Side-chain replacements in a minibinder for L-carnitine dehydrogenase

The starting design is a 79-residue minibinder modelled against L-carnitine dehydrogenase from Alphaproteobacteria. Its first strand pairs with a target strand, and the face of its sheet lies against the neighbouring helical surface.

Starting design: GSYTVKYIKELIEVAGKKYTVLSVLMIDKEDPKDVDVFVLFIDENGKDHDKSKNVYNKTLDELWEIAEELKSEIEEELS

Target: MTPDTPDTLEPHQETALPDWVDYNGHMNVAYYVMVFDHGTDKLFDHIGLGKDYREQTGQSVFVVESHVTYEHEVHAGDGLRVTSLILGHDDKRLHVFHHMHRTENNALAATNELMFLHVDLAARRSATFPEDAVRRIEALTKAQSALPPPQAGRAIGLKAKGSATG

Co-folded model of the target and the binder:
Amino acid sequence: MTPDTPDTLEPHQETALPDWVDYNGHMNVAYYVMVFDHGTDKLFDHIGLGKDYREQTGQSVFVVESHVTYEHEVHAGDGLRVTSLILGHDDKRLHVFHHMHRTENNALAATNELMFLHVDLAARRSATFPEDAVRRIEALTKAQSALPPPQAGRAIGLKAKGSATG
Amino acid sequence: GSYTVKYIKELIEVAGKKYTVLSVLMIDKEDPKDVDVFVLFIDENGKDHDKSKNVYNKTLDELWEIAEELKSEIEEELS
Repeated sequence: MTPDTPDTLEPHQETALPDWVDYNGHMNVAYYVMVFDHGTDKLFDHIGLGKDYREQTGQSVFVVESHVTYEHEVHAGDGLRVTSLILGHDDKRLHVFHHMHRTENNALAATNELMFLHVDLAARRSATFPEDAVRRIEALTKAQSALPPPQAGRAIGLKAKGSATG
Repeated sequence: GSYTVKYIKELIEVAGKKYTVLSVLMIDKEDPKDVDVFVLFIDENGKDHDKSKNVYNKTLDELWEIAEELKSEIEEELS
């Protein structure tokens, strides 16, 4: 019997391949995007919005906005770990922040901040998340609330805190 | 450095083989007219074929046309 989906998400891990590096031995910036995309796939499989969901329902998520910062070089053979945080959601959108660390020394290699929109592919319109996905999103968000906030450099973030609201 | 990134992910078949294809626009946040356009073809074994081009002051439509040109070049090489 397979257990239910856990509340927490294991990081995505892979090793930088020789084909991903340029003449200087540094991973090409496009491959950072690819590795982050693998982390996104793992996140969406966890919350039930991945490839199988698209095939079964004709609904999927698209990137509306994405921002990447590069902090440290990556070389062939480096272990890479992508952790994925949900920063927030509404009925149709999901705000995500990925960190990429080198596994050898836990150095931050890059960050990726994304906003996703849930869409009906045939109708080419936004659509509300299914209830199962919302429950999984909220469970993961709650499990992650005990973690430190993402590093500075959010491009899509909330308005600066400086006014009382309550 | 920091970038705004736009990308399209596709599954494309060339000569009987399937590839995951990423067409990527890397837009420099400090100078948004400065854009690197990348296209990656990744086969089922993770082996890649890629092309890129640095361009300046192009419209979004022109940037996607450049990506299509790079994609076509790789498709021709894989044929």

Every structure and every effect on binding described here is computed rather than measured.

Binder G1, Y3 and V5 form backbone hydrogen bonds with target Y70, V68 and S66, respectively. Further along, binder Y7 hydrogen-bonds to target D37, and binder K9 forms salt bridges with target D37 and D41. The other strands cover a largely nonpolar patch comprising target V29, A30, Y31, V33 and M34. Each candidate makes replacements in the best binder so far, called the incumbent.

Does the M26F candidate bind better or worse than the starting design? Far worse, by prediction. Binder M26, on the second strand, nestles against target V29, V33 and Y70. With phenylalanine, no reliable bound arrangement emerges, perhaps because a rigid ring cannot fit where flexible methionine does.

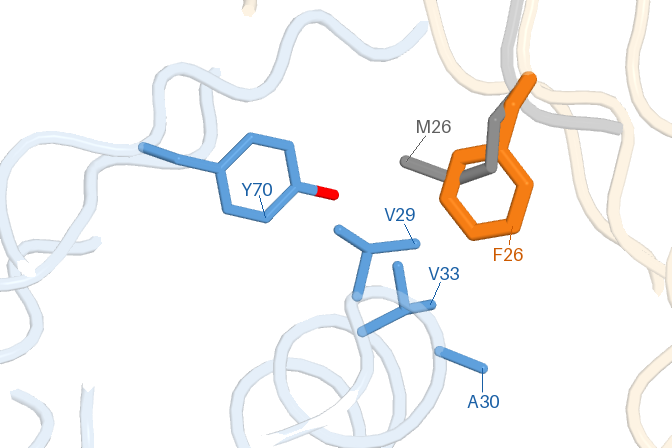
M26F near target V29, A30, V33 and Y70, with the old side chain gray, the new one orange and target residues blue. Each close-up shows one of several predicted models, with close polar atoms joined by dashes; the text goes by what most predictions agree on, which may be fewer bonds.

Does D48V+D50M make the binder less sticky? No, it is predicted to become much stickier. On the fourth strand, binder D48 hydrogen-bonds to target Y31 but sits beside the like charge of target D19, while binder D50 only grazes that tyrosine. The new V48 rests against target Y31 and M34, and M50 against target Y31. Elsewhere, binder V24 gains target V33, binder L40 trades target A30 for M34, and binder T4 loses its hydrogen bond to target H67.

Relieving repulsion and covering nonpolar surface probably both help, though neither replacement can be credited separately. This candidate becomes the incumbent.

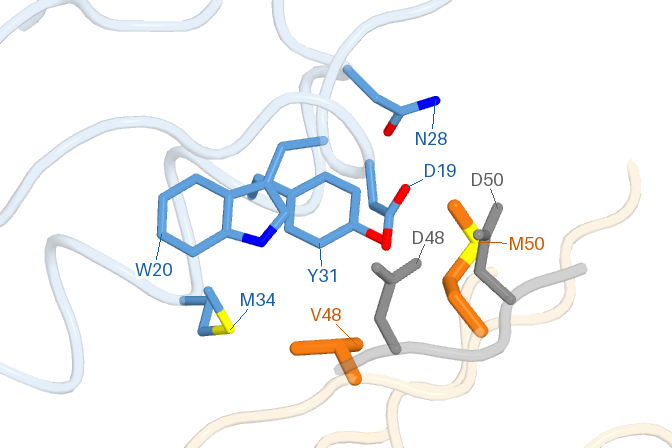
D48V+D50M with target D19, W20, N28, Y31 and M34.

Is the binder weaker or stronger with G1R? Neither: predicted binding is about the same, and glycine stays. Both residues hydrogen-bond to target Y70 through the backbone, and the arginine side chain adds no contact.

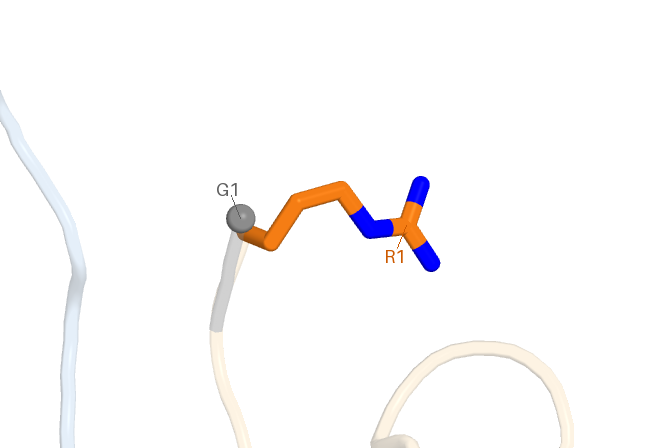
G1R, with no target residue near enough to be drawn.

Does M26Y cost anything in binding? Yes, computed binding falls, so methionine stays. Tyrosine keeps contact with target V29 and Y70 and adds a hydrogen bond to the latter, but loses target V33. As with phenylalanine, a ring seems to fit poorly, and the new bond apparently cannot compensate.

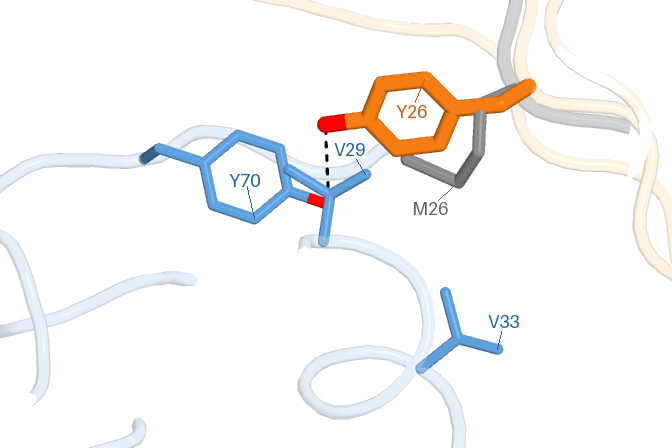
M26Y with target V29, V33 and Y70.

Would Y7E+M26F be a better or worse candidate to order than the incumbent? Far worse in predicted binding, with no dependable placement on the target. Binder Y7 normally lies against target V33, D37 and V63. Glutamate would remove that ring and bring negative charge near target D37. However, M26F is already damaging alone in the starting design, so the share due to Y7E is unknown.

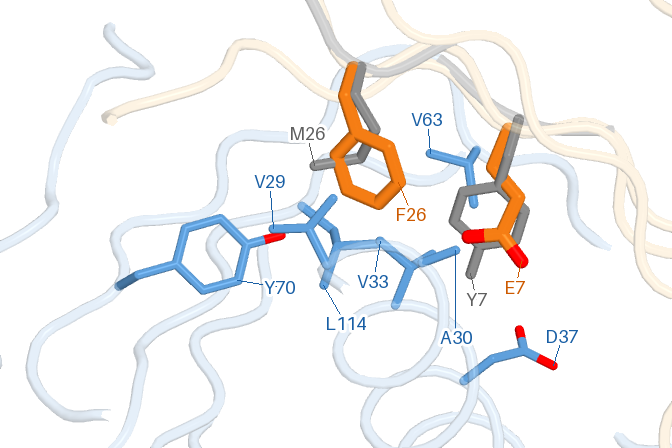
Y7E+M26F laid onto the incumbent's pose, with target V29, A30, V33, D37, V63, Y70 and L114.

With K29L, does the binder lose stickiness? No, it is modelled as about equally sticky, and the incumbent stands. The loop lysine touches and hydrogen-bonds to target H67, which leucine hardly reaches. Binder T4 regains its bond to that histidine, possibly compensating. Binder L40 also regains target A30, while binder M26 and M50 lose target V33 and Y31, respectively.

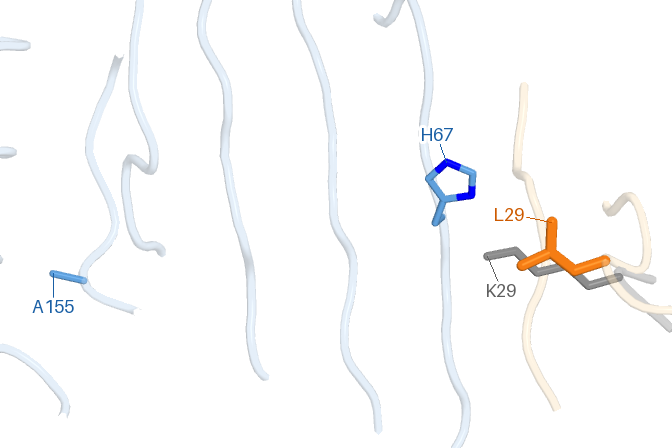
K29L with target H67 and A155.

Weaker or stronger: the binder with K9Y+M26L? Much weaker, the prediction says, and its position becomes uncertain. Tyrosine cannot reproduce the lysine's salt bridges to target D37 and D41, and branched leucine may fit less well than methionine among target V29, V33 and Y70. Either replacement, or both, could be responsible.

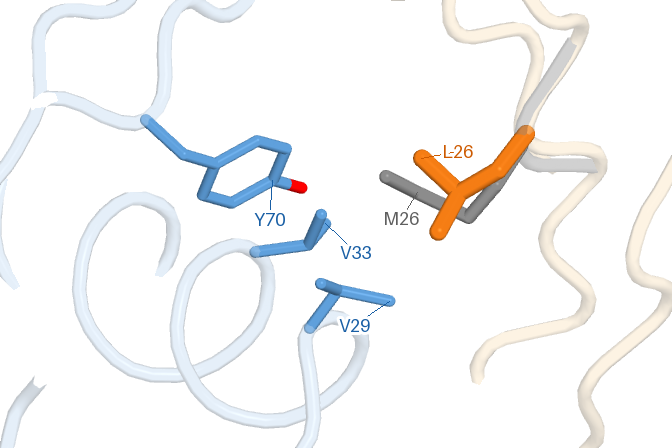
M26L with target V29, V33 and Y70.

Is there a binding cost to V5R+F38V? Yes, a large predicted one, with no trustworthy model of the complex. Binder V5 sits against target V33 and V68, a nonpolar setting likely to disfavor a long, charged arginine. On the third strand, binder F38 covers target N28, V29 and A30, a span valine is unlikely to match. The two effects cannot be separated.

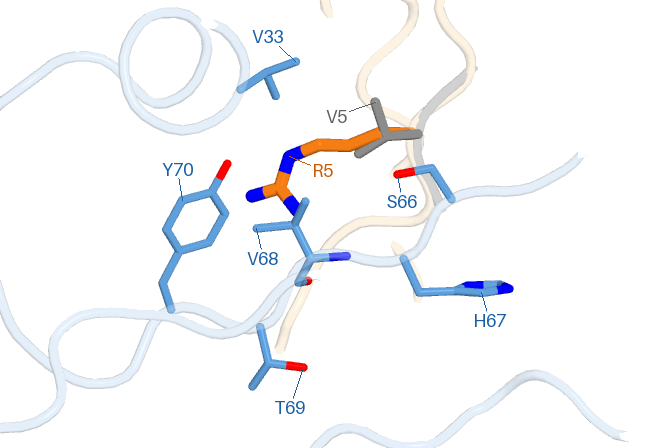
V5R laid onto the incumbent's pose, with target V33, S66, H67, V68, T69 and Y70.

Does the K9N candidate bind better or worse than the incumbent? Far worse: expected binding drops, and no convincing bound position remains. Asparagine is shorter than lysine and neutral, so it cannot form salt bridges with target D37 and D41. This lone replacement suggests that the charge pairing is an important anchor.

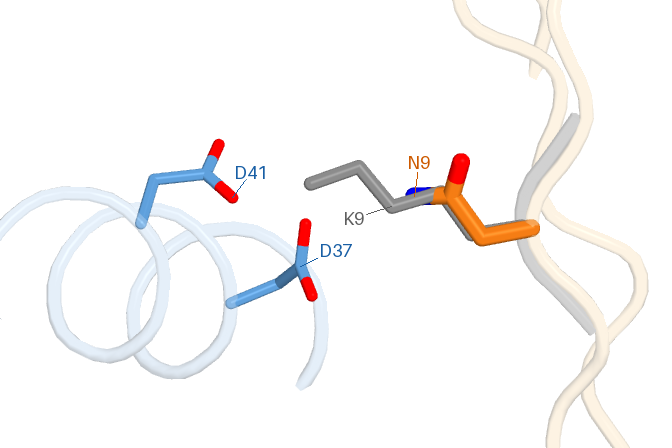
K9N laid onto the incumbent's pose, with target D37 and D41.

Does L22E+F38V leave the binder less sticky? Yes, far less by prediction, and it cannot be placed with confidence. Binder L22, on the second strand, touches target M34. Glutamate would put a charge against that nonpolar side chain and near acidic target D37. This is a plausible cause, but the simultaneous loss of the binder's F38 ring prevents a firm assignment.

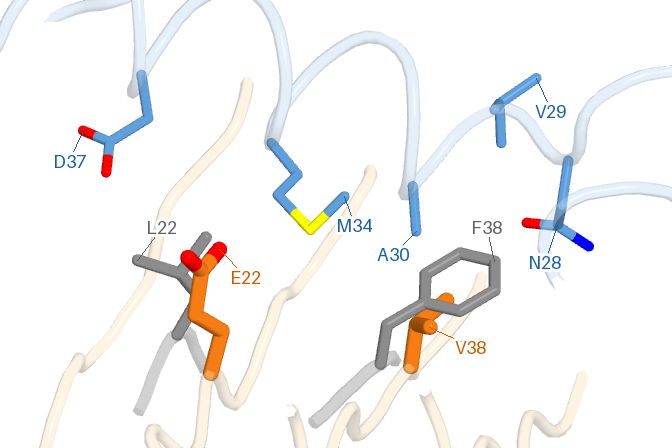
L22E+F38V with target N28, V29, A30, M34 and D37.

Is binding weaker or stronger with V48W? It is computed to be much weaker, with no well-defined complex. Binder V48 fits against target Y31 and M34, and tryptophan is probably too large for that space.

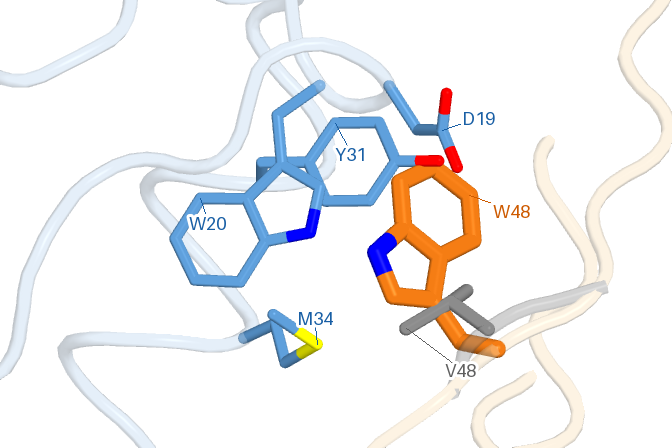
V48W laid onto the incumbent's pose, with target D19, W20, Y31 and M34.

Does L40W sacrifice any binding? Yes, the predicted loss is large. Binder L40, on the third strand, meets target Y31 and M34, whereas tryptophan meets target A30 and Y31. Binder M26 also gains target A30, and binder Y7 stops resting against target D37. The bulky ring may disturb how the sheet sits. The incumbent still carries only D48V+D50M.

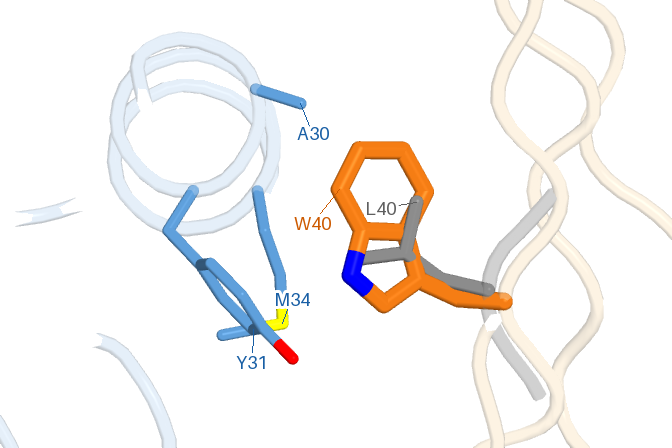
L40W with target A30, Y31 and M34.

Would V24L be a better or worse candidate to order? Better: predicted binding improves. On the second strand, valine touches target V33 alone, while the longer leucine also reaches target A30. Filling this nonpolar space appears to outweigh binder Y7's lost packing against target V33 and D37. V24L joins the incumbent.

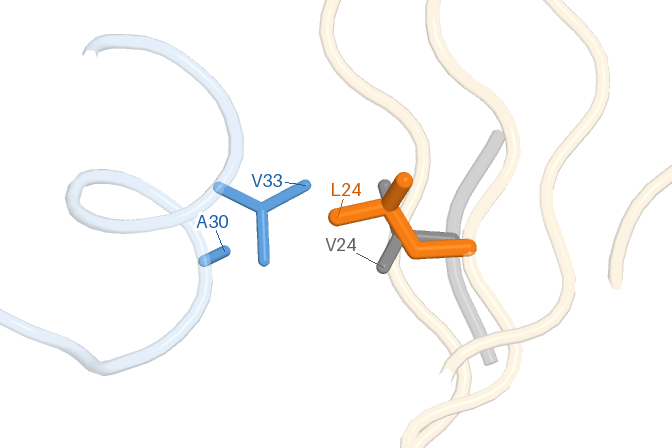
V24L with target A30 and V33.

Does the binder become less sticky with T4N? No, its modelled stickiness is about the same, and threonine stays. Binder T4, on the first strand, leans on target H67, while asparagine merely brushes target S66 and H67. Binder S2 picks up target T69 and binder L40 loses target Y31, changes that may offset each other.

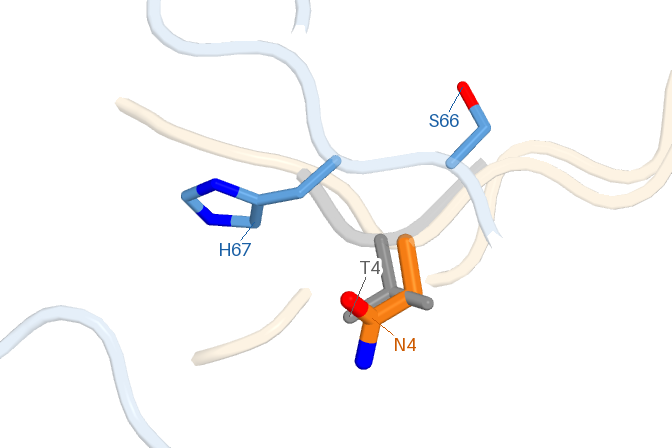
T4N with target S66 and H67.

Weaker or stronger with F38N? Neither, as far as the prediction goes, so phenylalanine remains. Asparagine keeps target A30 but gives up target N28 and V29, while binder M26 gains target A30. The contacts do not readily explain why losing the ring costs so little. The result cautions against blaming F38V for the earlier paired losses.

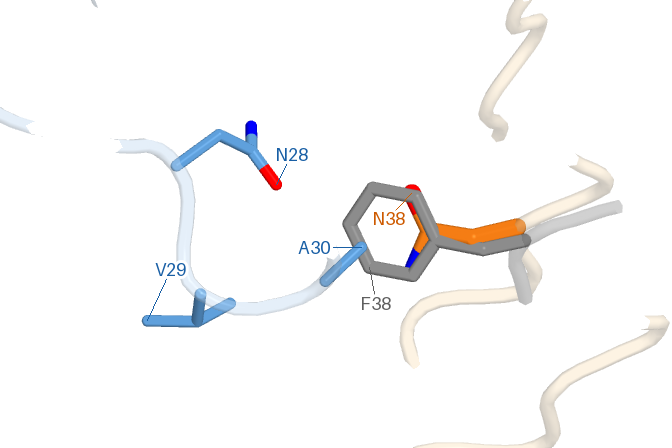
F38N with target N28, V29 and A30.

Does T4Y cost any binding? No, expected binding holds about level, and the incumbent is unchanged. Tyrosine lies against target H67 as threonine does, and binder S2 again picks up target T69. With threonine, asparagine and tyrosine faring alike, this position seems permissive.

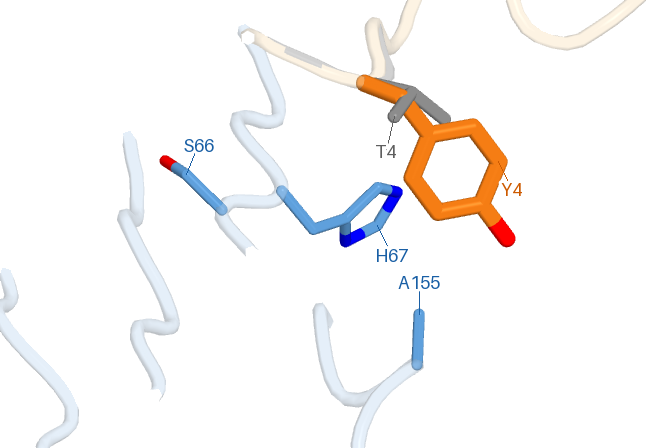
T4Y with target S66, H67 and A155.

Does the L11Y candidate bind better or worse than the incumbent? Better, according to the computation. Binder L11, on the first strand, has no persistent target contact, whereas tyrosine reaches target K51. An aromatic ring can lie along a lysine's hydrocarbon chain, which may explain the gain. L11Y is kept.

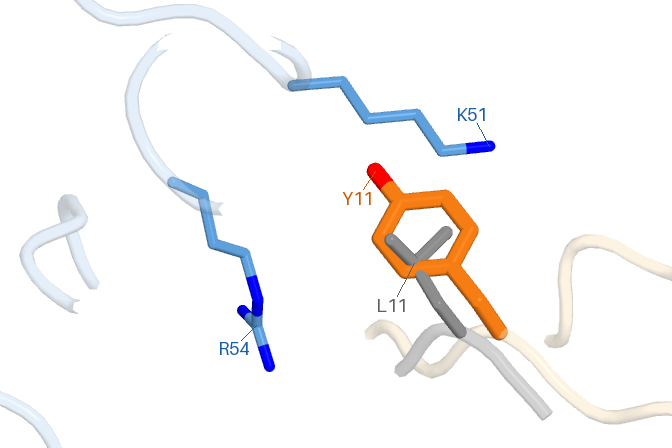
L11Y with target K51 and R54.

The best design overall carries L11Y+V24L+D48V+D50M. Its interface is modelled with confidence, and it is predicted to bind far better than the start.

Final design: GSYTVKYIKEYIEVAGKKYTVLSLLMIDKEDPKDVDVFVLFIDENGKVHMKSKNVYNKTLDELWEIAEELKSEIEEELS

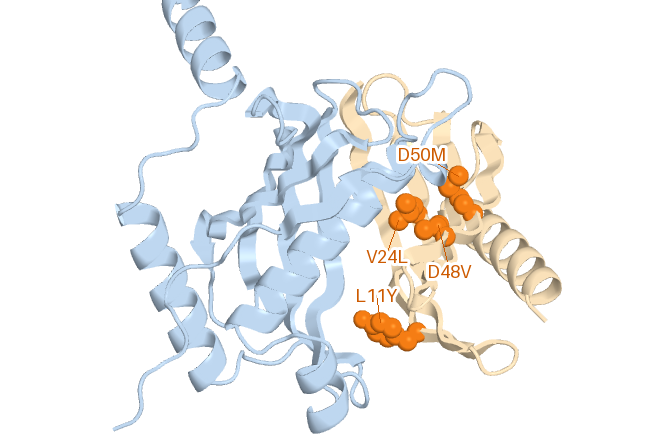
The whole final complex, with the target pale blue, the binder pale orange and side chains that differ from the start as orange spheres.

The predictions favor a binder whose first strand pairs with target S66 through Y70 and presents lysine at position 9 to target D37 and D41, with tyrosine at 11 reaching target K51. Binder V5 and Y7 also sit in the interface, though neither is tested alone. Over the target's nonpolar helical patch, they favor moderately sized hydrophobic side chains: leucine at binder positions 24 and 40, flexible methionine at 26, and valine at 48 together with methionine at 50.

Binder positions 1, 4, 29 and 38 each tolerate the single replacements tried, without gain. The predictions disfavor aromatic rings at 26, tryptophan at 40 or 48, loss of the positive charge at 9, and the aspartate pair at 48 and 50. Arginine at 5 and glutamate at 7 or 22 also look risky, although that evidence comes only from paired replacements.